Substitutions in a nanobody against a Phycisphaerales ryanodine receptor Ryr domain-containing protein

Target, the Ryr domain-containing protein: MSRPRDVLPPDRLADAAEAALQAAVEFADHNNGAWVYPAALMGTPDQPDCLAPYTKWEIEQACEFLVRLGYIEKRAA

Starting nanobody, numbered sequentially along the chain: QVQLVESGGGLVQAGGSLRLSCAASGSISSKNIMGWYRQAPGKQRELVAAILSNGITKYADSVKGRFTISRDNAKNTVYLQMNSLKPGDTAVYYCNLLTLVGGELEVYWGQGTQVTVSS

Predicted structure:
């Protein structure tokens, strides 16, 4: 029996991770290659449409997962 | 179960080109991320390039304009075309796949292929 309390379902996490990575690429395309941590875009005027289906918490989980895999750099403290 | 099979590495002179290939075997989700990482001796593994299933790409700054990642979704294969190679590109290159297998999110790594660029 799975416990979904503090964990995204795997298929939701995969979708969020792809959306987060896409958001970083789209931001860079519009900002002269500038890197951004995707969760930092949530709730801002710069938030890409691909993030709209997700909460900030979900994108934070996706970003942490992408960092563990090395797809993106960890968020600056 | 998924296996990643890399090929195309080797020794090349500076300024030369190589093309890496990585084929994923097994049943994988249509929504996935494939990529290439590299690790030089004494350094941490770094992302070189990634490609989403919809074709969106991301590159490390050090390889932009020289490397091109592409994929063939019908073959579940990712390619890395490496042009204008420099001695600093010398590393073991690893293929990577993030996908769902049997409803579980799984990460797979290739065994790595050596790329050596001589001056």

All structures, and all gains, losses or ties in binding, are computed rather than measured.

1. The first design carries Ala50→Leu/Asn96→Ile/Leu100→Glu/Leu105→Trp, in CDR2 and CDR3. The starting nanobody cannot be placed reliably on the target, so the original contacts are unknown. The combination is predicted to be deleterious. Its placement is also uncertain, leaving no structural explanation.

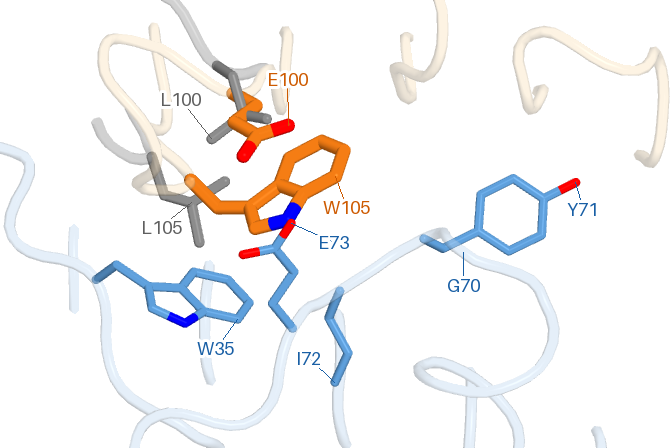
Leu105→Trp and Leu100→Glu near target Trp35 and Gly70 to Glu73, with the old binder laid onto the new pose (old side chains gray, new ones orange, target residues blue). Here and below, any dashes link polar atoms that lie close in one sampled model; the text goes by what most predictions agree on, which may be fewer bonds.

2. Asn32→Phe/Asn96→Tyr puts aromatic rings in CDR1 and CDR3, replacing asparagines with no assignable contacts. This design is predicted to bind worse. It too lacks a dependable binding mode, and the two effects cannot be separated.

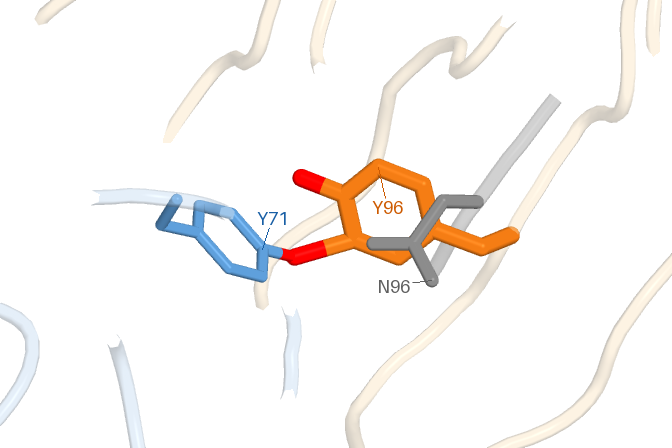
Asn96→Tyr beside target Tyr71.

3. Asn32→Lys alone gives the same CDR1 position, its contacts still unknown, a positive charge. The substitution is predicted to be beneficial and enters the parent sequence. The nanobody now adopts a well-defined pose in which Lys32 only grazes target Glu18. Attraction to the acidic target helix bearing Asp11, Asp15 and Glu18 may contribute, since so faint a contact explains little.

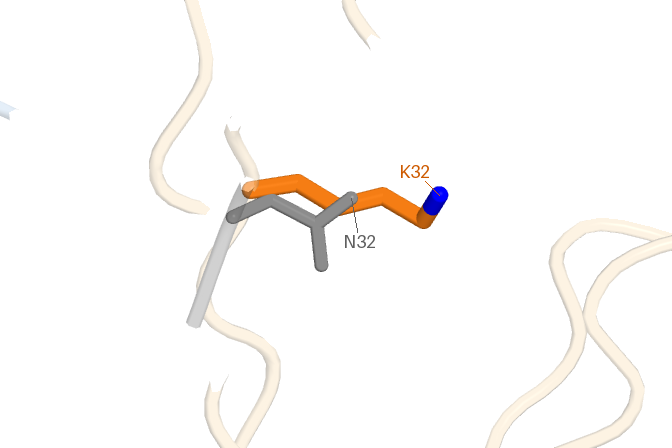
Asn32→Lys, with no target residue near enough to draw.

4. Ser53→Leu/Glu104→Arg replaces a CDR2 serine that hydrogen-bonds to target Glu18 through both side chain and backbone, and a CDR3 glutamate that brushes target Pro10. The pair is predicted to be deleterious. The pose becomes uncertain, plausibly because leucine has no hydroxyl to offer the carboxylate, although the charge reversal may also matter.

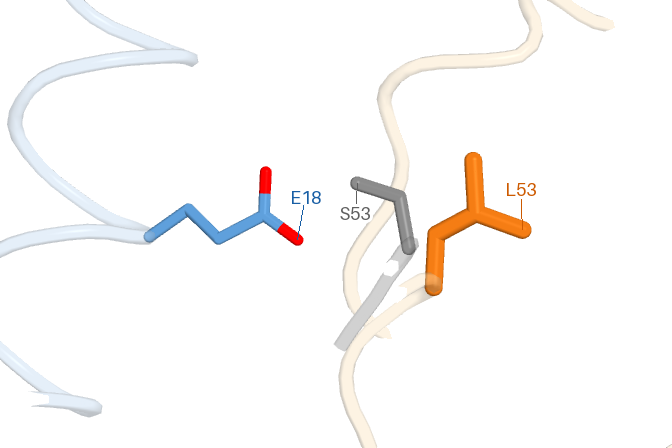
Ser53→Leu beside target Glu18.

5. Asn96→Met changes a CDR3 residue that hydrogen-bonds to target Tyr71. The design is predicted to bind worse than the parent sequence and has no reliable placement. Methionine is longer and a poor hydrogen-bond partner, which suggests that this site suits a compact polar side chain.

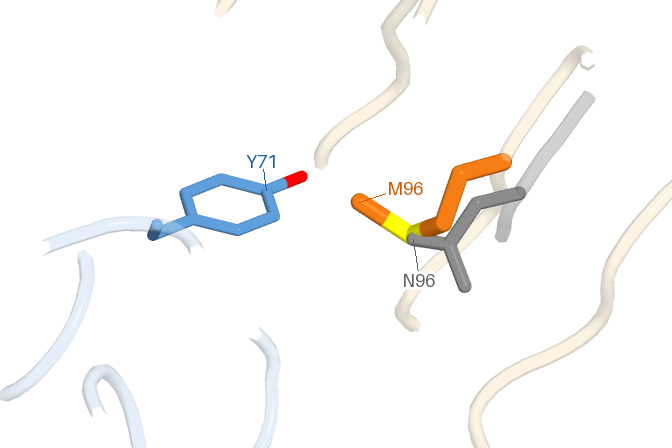
Asn96→Met beside target Tyr71.

6. In CDR3, Leu100→Tyr/Gly103→Gln enlarges a leucine resting against target Pro10 and Asp11 and a glycine just within reach of that proline. Together they are predicted to be deleterious. No clear pose emerges; the added bulk may crowd this end of the helix, or the loop may need glycine's flexibility.

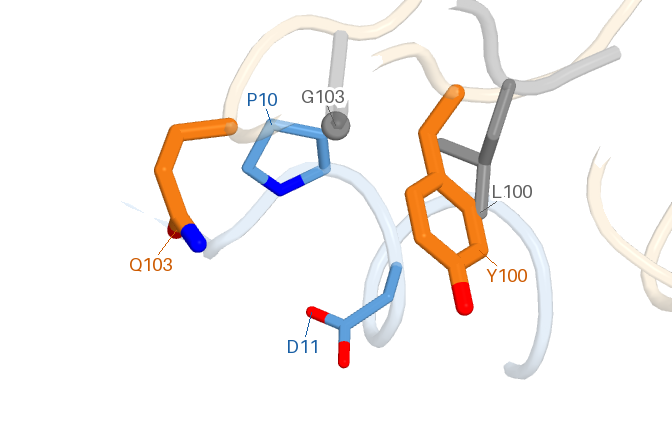
Leu100→Tyr/Gly103→Gln near target Pro10 and Asp11.

7. Leu98→Gly removes a CDR3 side chain that lies against target Phe65 and Leu69. This single substitution is predicted to be strongly deleterious, and the complex loses its defined arrangement. Glycine probably leaves the hydrophobic patch uncovered and may also loosen the loop.

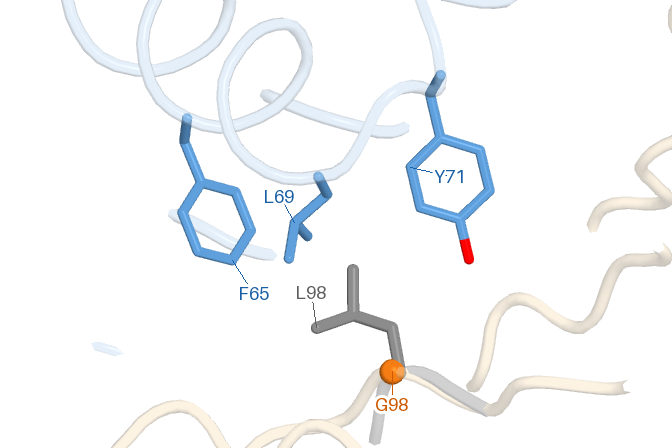
Leu98→Gly, laid onto the earlier design's pose, with target Phe65, Leu69 and Tyr71.

8. Lys58→Val/Leu100→Glu alters a CDR2 lysine packed against target Leu21 and Val25, and the leucine on target Pro10 and Asp11. The design is predicted to bind worse. Val58 reaches only target Val25, and Glu100 scarcely meets target Pro10. Other contacts shift: binder Tyr37 and Asn96 gain packing on target Tyr71 as binder Ala50 loses it, and binder Lys31 stops packing against target Asp15. Shorter reach at position 58 and an acid placed near target Asp11 are both plausible costs.

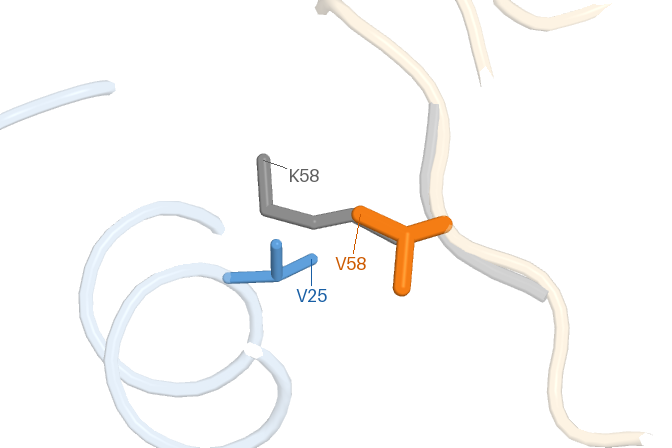
Lys58→Val beside target Val25, with the old binder laid onto the new pose.

9. Ser53→Asn/Leu100→Phe/Gly103→Arg/Leu105→Tyr enlarges the serine bonded to target Glu18, two residues near target Pro10, and a CDR3 leucine seated on target Leu13 and Phe65. The set is predicted to be strongly deleterious. Without a trustworthy pose, crowding around CDR3 and disturbed hydrogen bonding remain only possibilities.

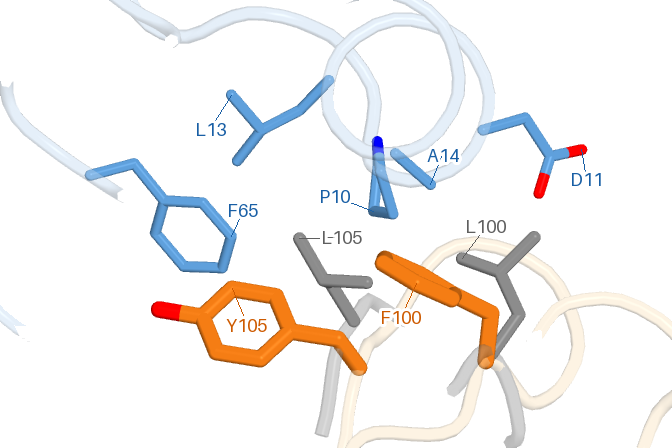
Leu100→Phe and Leu105→Tyr among target Pro10, Asp11, Leu13, Ala14 and Phe65.

10. Glu104→Tyr exchanges the acid at the fringe of target Pro10 for an aromatic ring. The design is predicted to bind worse, and its position on the target is unresolved. The glutamate's marginal contact does not account for this result.

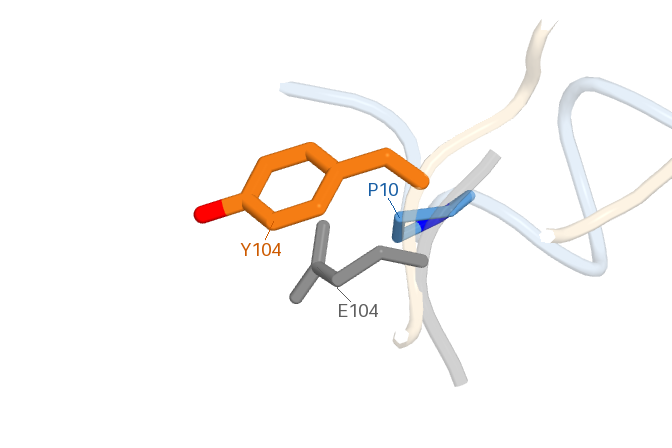
Glu104→Tyr near target Pro10.

11. Met34→Ser/Ile56→Val/Leu98→Val/Leu100→Val shortens side chains in all three CDRs. Met34 has no stable contact, while Ile56 meets target Gln22 and Val25, Leu98 target Phe65 and Leu69, and Leu100 target Pro10 and Asp11. This design is predicted to bind better and becomes the parent sequence. Ser34 lightly touches target Tyr71, Val56 keeps both partners, Val98 retains target Phe65, and Val100 retains target Asp11. Binder Ile33 and Leu105 gain contact with target Leu21 and Ala14, respectively. Smaller side chains may let the loops settle closer while preserving nonpolar packing, but no single substitution can be credited.

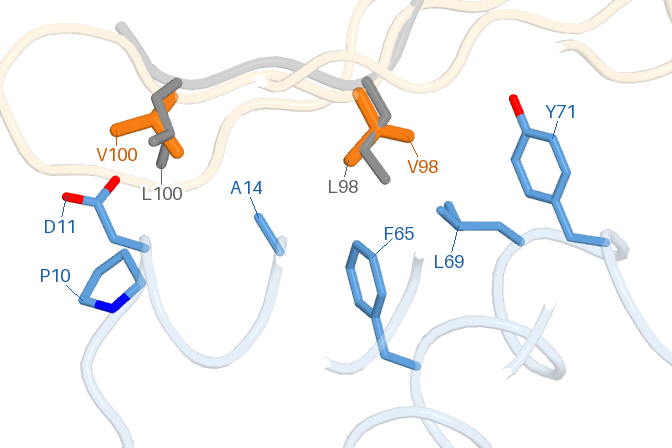
Leu98→Val and Leu100→Val with target Pro10, Asp11, Ala14, Phe65, Leu69 and Tyr71.

12. Ile33→Leu/Leu52→Thr changes a CDR1 residue contacting target Ala17, Glu18, Leu21 and Tyr71, and a CDR2 residue contacting target Glu18, Leu21 and Gln22. The pair is predicted to be strongly beneficial, and both are carried forward. Leu33 keeps target Glu18 and Tyr71, Thr52 keeps only that glutamate, and binder Asn54 loses its hydrogen bond to target Gln22. These sparser contacts do not explain the gain. A small polar threonine may be a better neighbour for the carboxylate, or leucine may fit position 33 with less strain.

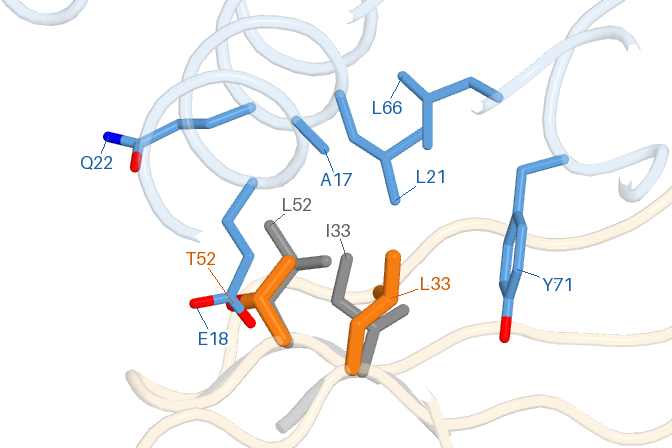
Ile33→Leu/Leu52→Thr with target Ala17, Glu18, Leu21, Gln22, Leu66 and Tyr71.

13. Leu33→Met/Asn54→His/Thr57→Asp/Val107→Ile replaces the leucine on target Glu18 and Tyr71, two CDR2 residues skimming target Gln22 and Val25, and a CDR3 valine on target Phe65 and Leu69. The combination is predicted to be neutral, so the parent sequence stays. Met33 adds target Ala14, Ala17 and Leu69, plus a backbone hydrogen bond to target Glu18. His54 and Asp57 remain peripheral, and Ile107 keeps only target Phe65. Binder Lys32 gains a salt bridge with target Asp11, while binder Asn96 loses its bond to target Tyr71. Gains and losses may cancel.

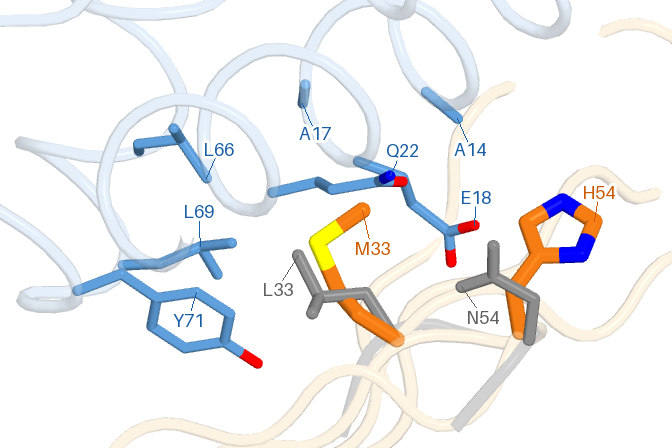
Leu33→Met and Asn54→His with target Ala14, Ala17, Glu18, Gln22, Leu69 and Tyr71.

14. Lys32→His/Val100→Leu/Glu104→Val/Leu105→Lys alters two charged residues at the margins of target Glu18 and Pro10, the valine on target Asp11, and the leucine nestled among target Pro10, Leu13, Ala14 and Phe65. The design is predicted to bind much worse and cannot be positioned with confidence. A charge in that nonpolar site is a likely penalty, as is losing Lys32, though neither is isolated here.

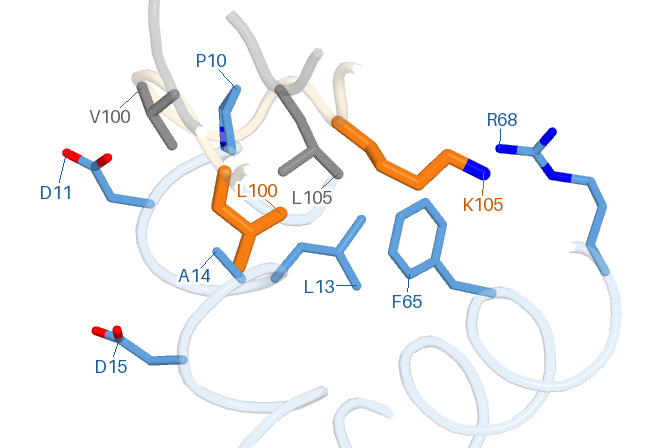
Leu105→Lys and Val100→Leu, laid onto the earlier design's pose, near target Pro10, Asp11, Leu13, Ala14 and Phe65.

15. Val107→Phe places a ring where valine contacts target Phe65 and Leu69. The substitution is predicted to be deleterious. Phe107 keeps both partners, and binder Leu47 and Val98 pick up target Gly70 and Leu69, respectively. However, binder Asn96 loses its hydrogen bond to target Tyr71, and binder Leu105 loses target Ala14. The larger ring may displace neighbouring parts of CDR3.

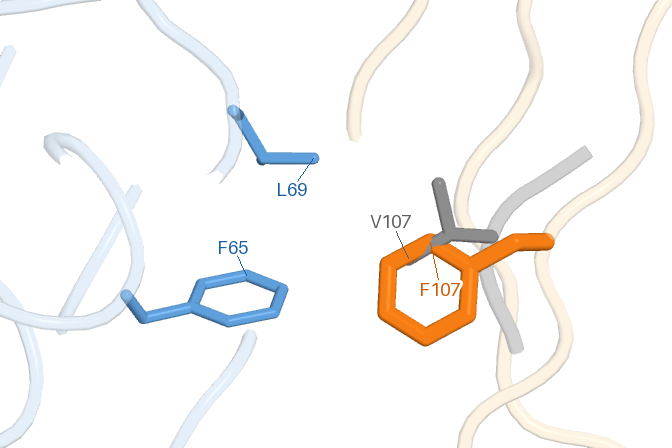
Val107→Phe beside target Phe65 and Leu69.

16. The substitutions are Lys32→Asn/Ser34→Val/Lys58→Phe/Val98→Ile. Lys32 and Ser34 graze target Glu18 and Tyr71, Val98 contacts target Phe65, and Lys58 lies along target Leu21 and Val25 while hydrogen-bonding to the backbone of target Tyr71. The design is predicted to bind much worse. Asn32 and Val34 stay marginal, Ile98 adds target Leu69 and Tyr71, and Phe58 preserves the packing without the hydrogen bond. Binder Leu33 trades target Glu18 for Leu21. Losing that bond and two positive charges near an acidic surface may outweigh the extra packing.

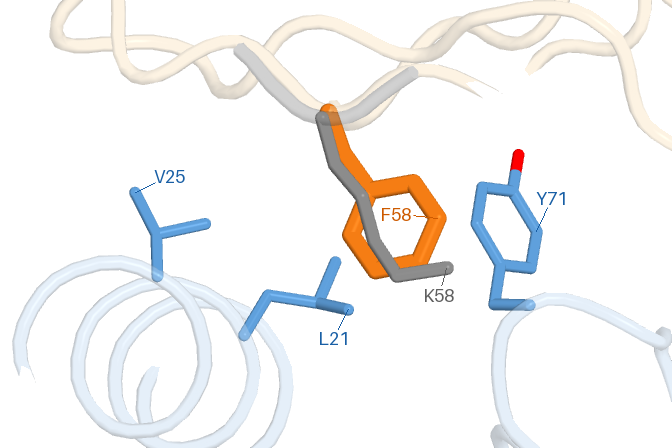
Lys58→Phe with target Leu21, Val25 and Tyr71.

17. Leu105→Asn/Val107→Phe changes the leucine on target Pro10, Leu13, Ala14 and Phe65 and the valine on target Phe65 and Leu69. The pair is predicted to be deleterious. Asn105 hydrogen-bonds to the backbone of target Pro10 but gives up target Leu13 and Ala14, while Phe107 keeps the valine's partners. Binder Tyr37 loses packing on target Leu69, and binder Lys58 its bond to target Tyr71. Reduced nonpolar coverage may contribute, but Val107→Phe is already unfavourable alone, so the asparagine's share is unclear.

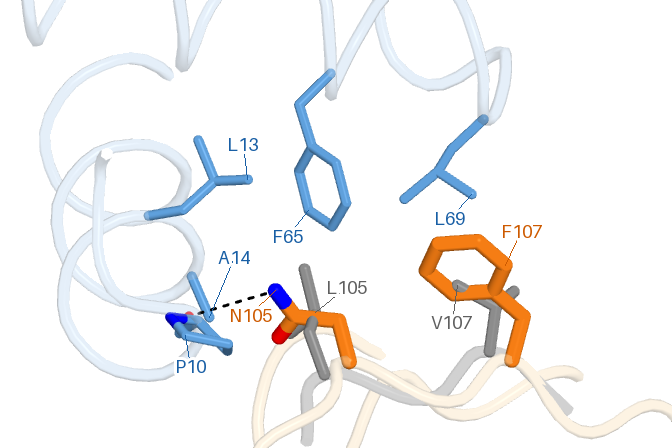
Leu105→Asn/Val107→Phe with target Pro10, Leu13, Ala14, Phe65 and Leu69.

Design 12 is the best overall and is predicted to bind much better than the starting nanobody, with a confidently modelled interface. It carries Asn32→Lys/Ile33→Leu/Met34→Ser/Leu52→Thr/Ile56→Val/Leu98→Val/Leu100→Val.

Final sequence: QVQLVESGGGLVQAGGSLRLSCAASGSISSKKLSGWYRQAPGKQRELVAAITSNGVTKYADSVKGRFTISRDNAKNTVYLQMNSLKPGDTAVYYCNLVTVVGGELEVYWGQGTQVTVSS

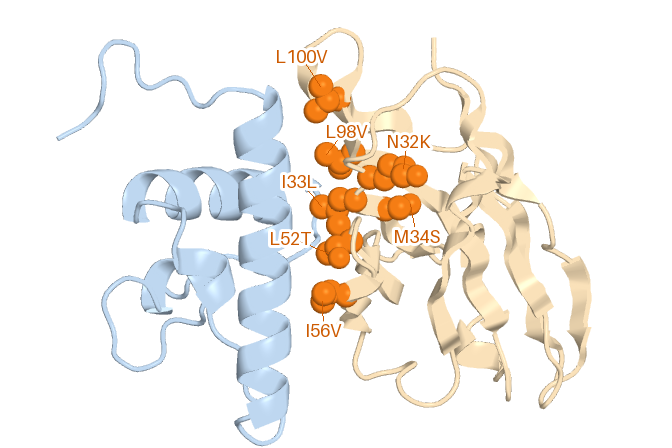
The final complex, with the target pale blue, the binder pale orange and side chains that differ from the start as orange spheres.

The predictions favour modest aliphatic side chains over the target's nonpolar patch of Leu13, Phe65 and Leu69, supplied by binder Val98, Leu105 and Val107, with Val100 nearby on target Asp11. Target Tyr71 is held by packing from binder Leu33, Leu47 and Ala50 and hydrogen bonds from binder Gly35, Asn96 and Lys58, while binder Tyr37 bonds to the backbone of target Leu69.

Along the acidic helix, they favour small hydroxyl-bearing residues at binder positions 52 and 53 against target Glu18, and lysines at binder positions 31 and 32, the former in a salt bridge with target Asp15. Binder Val56 and Lys58 cover target Val25. The clearest substitutions to avoid are glycine at binder position 98, methionine at 96, tyrosine at 104 and phenylalanine at 107. Aromatic or charged residues at 100 and 105 also fare poorly, though they appear only in combinations. Across these designs, more contacts do not reliably mean better predicted binding.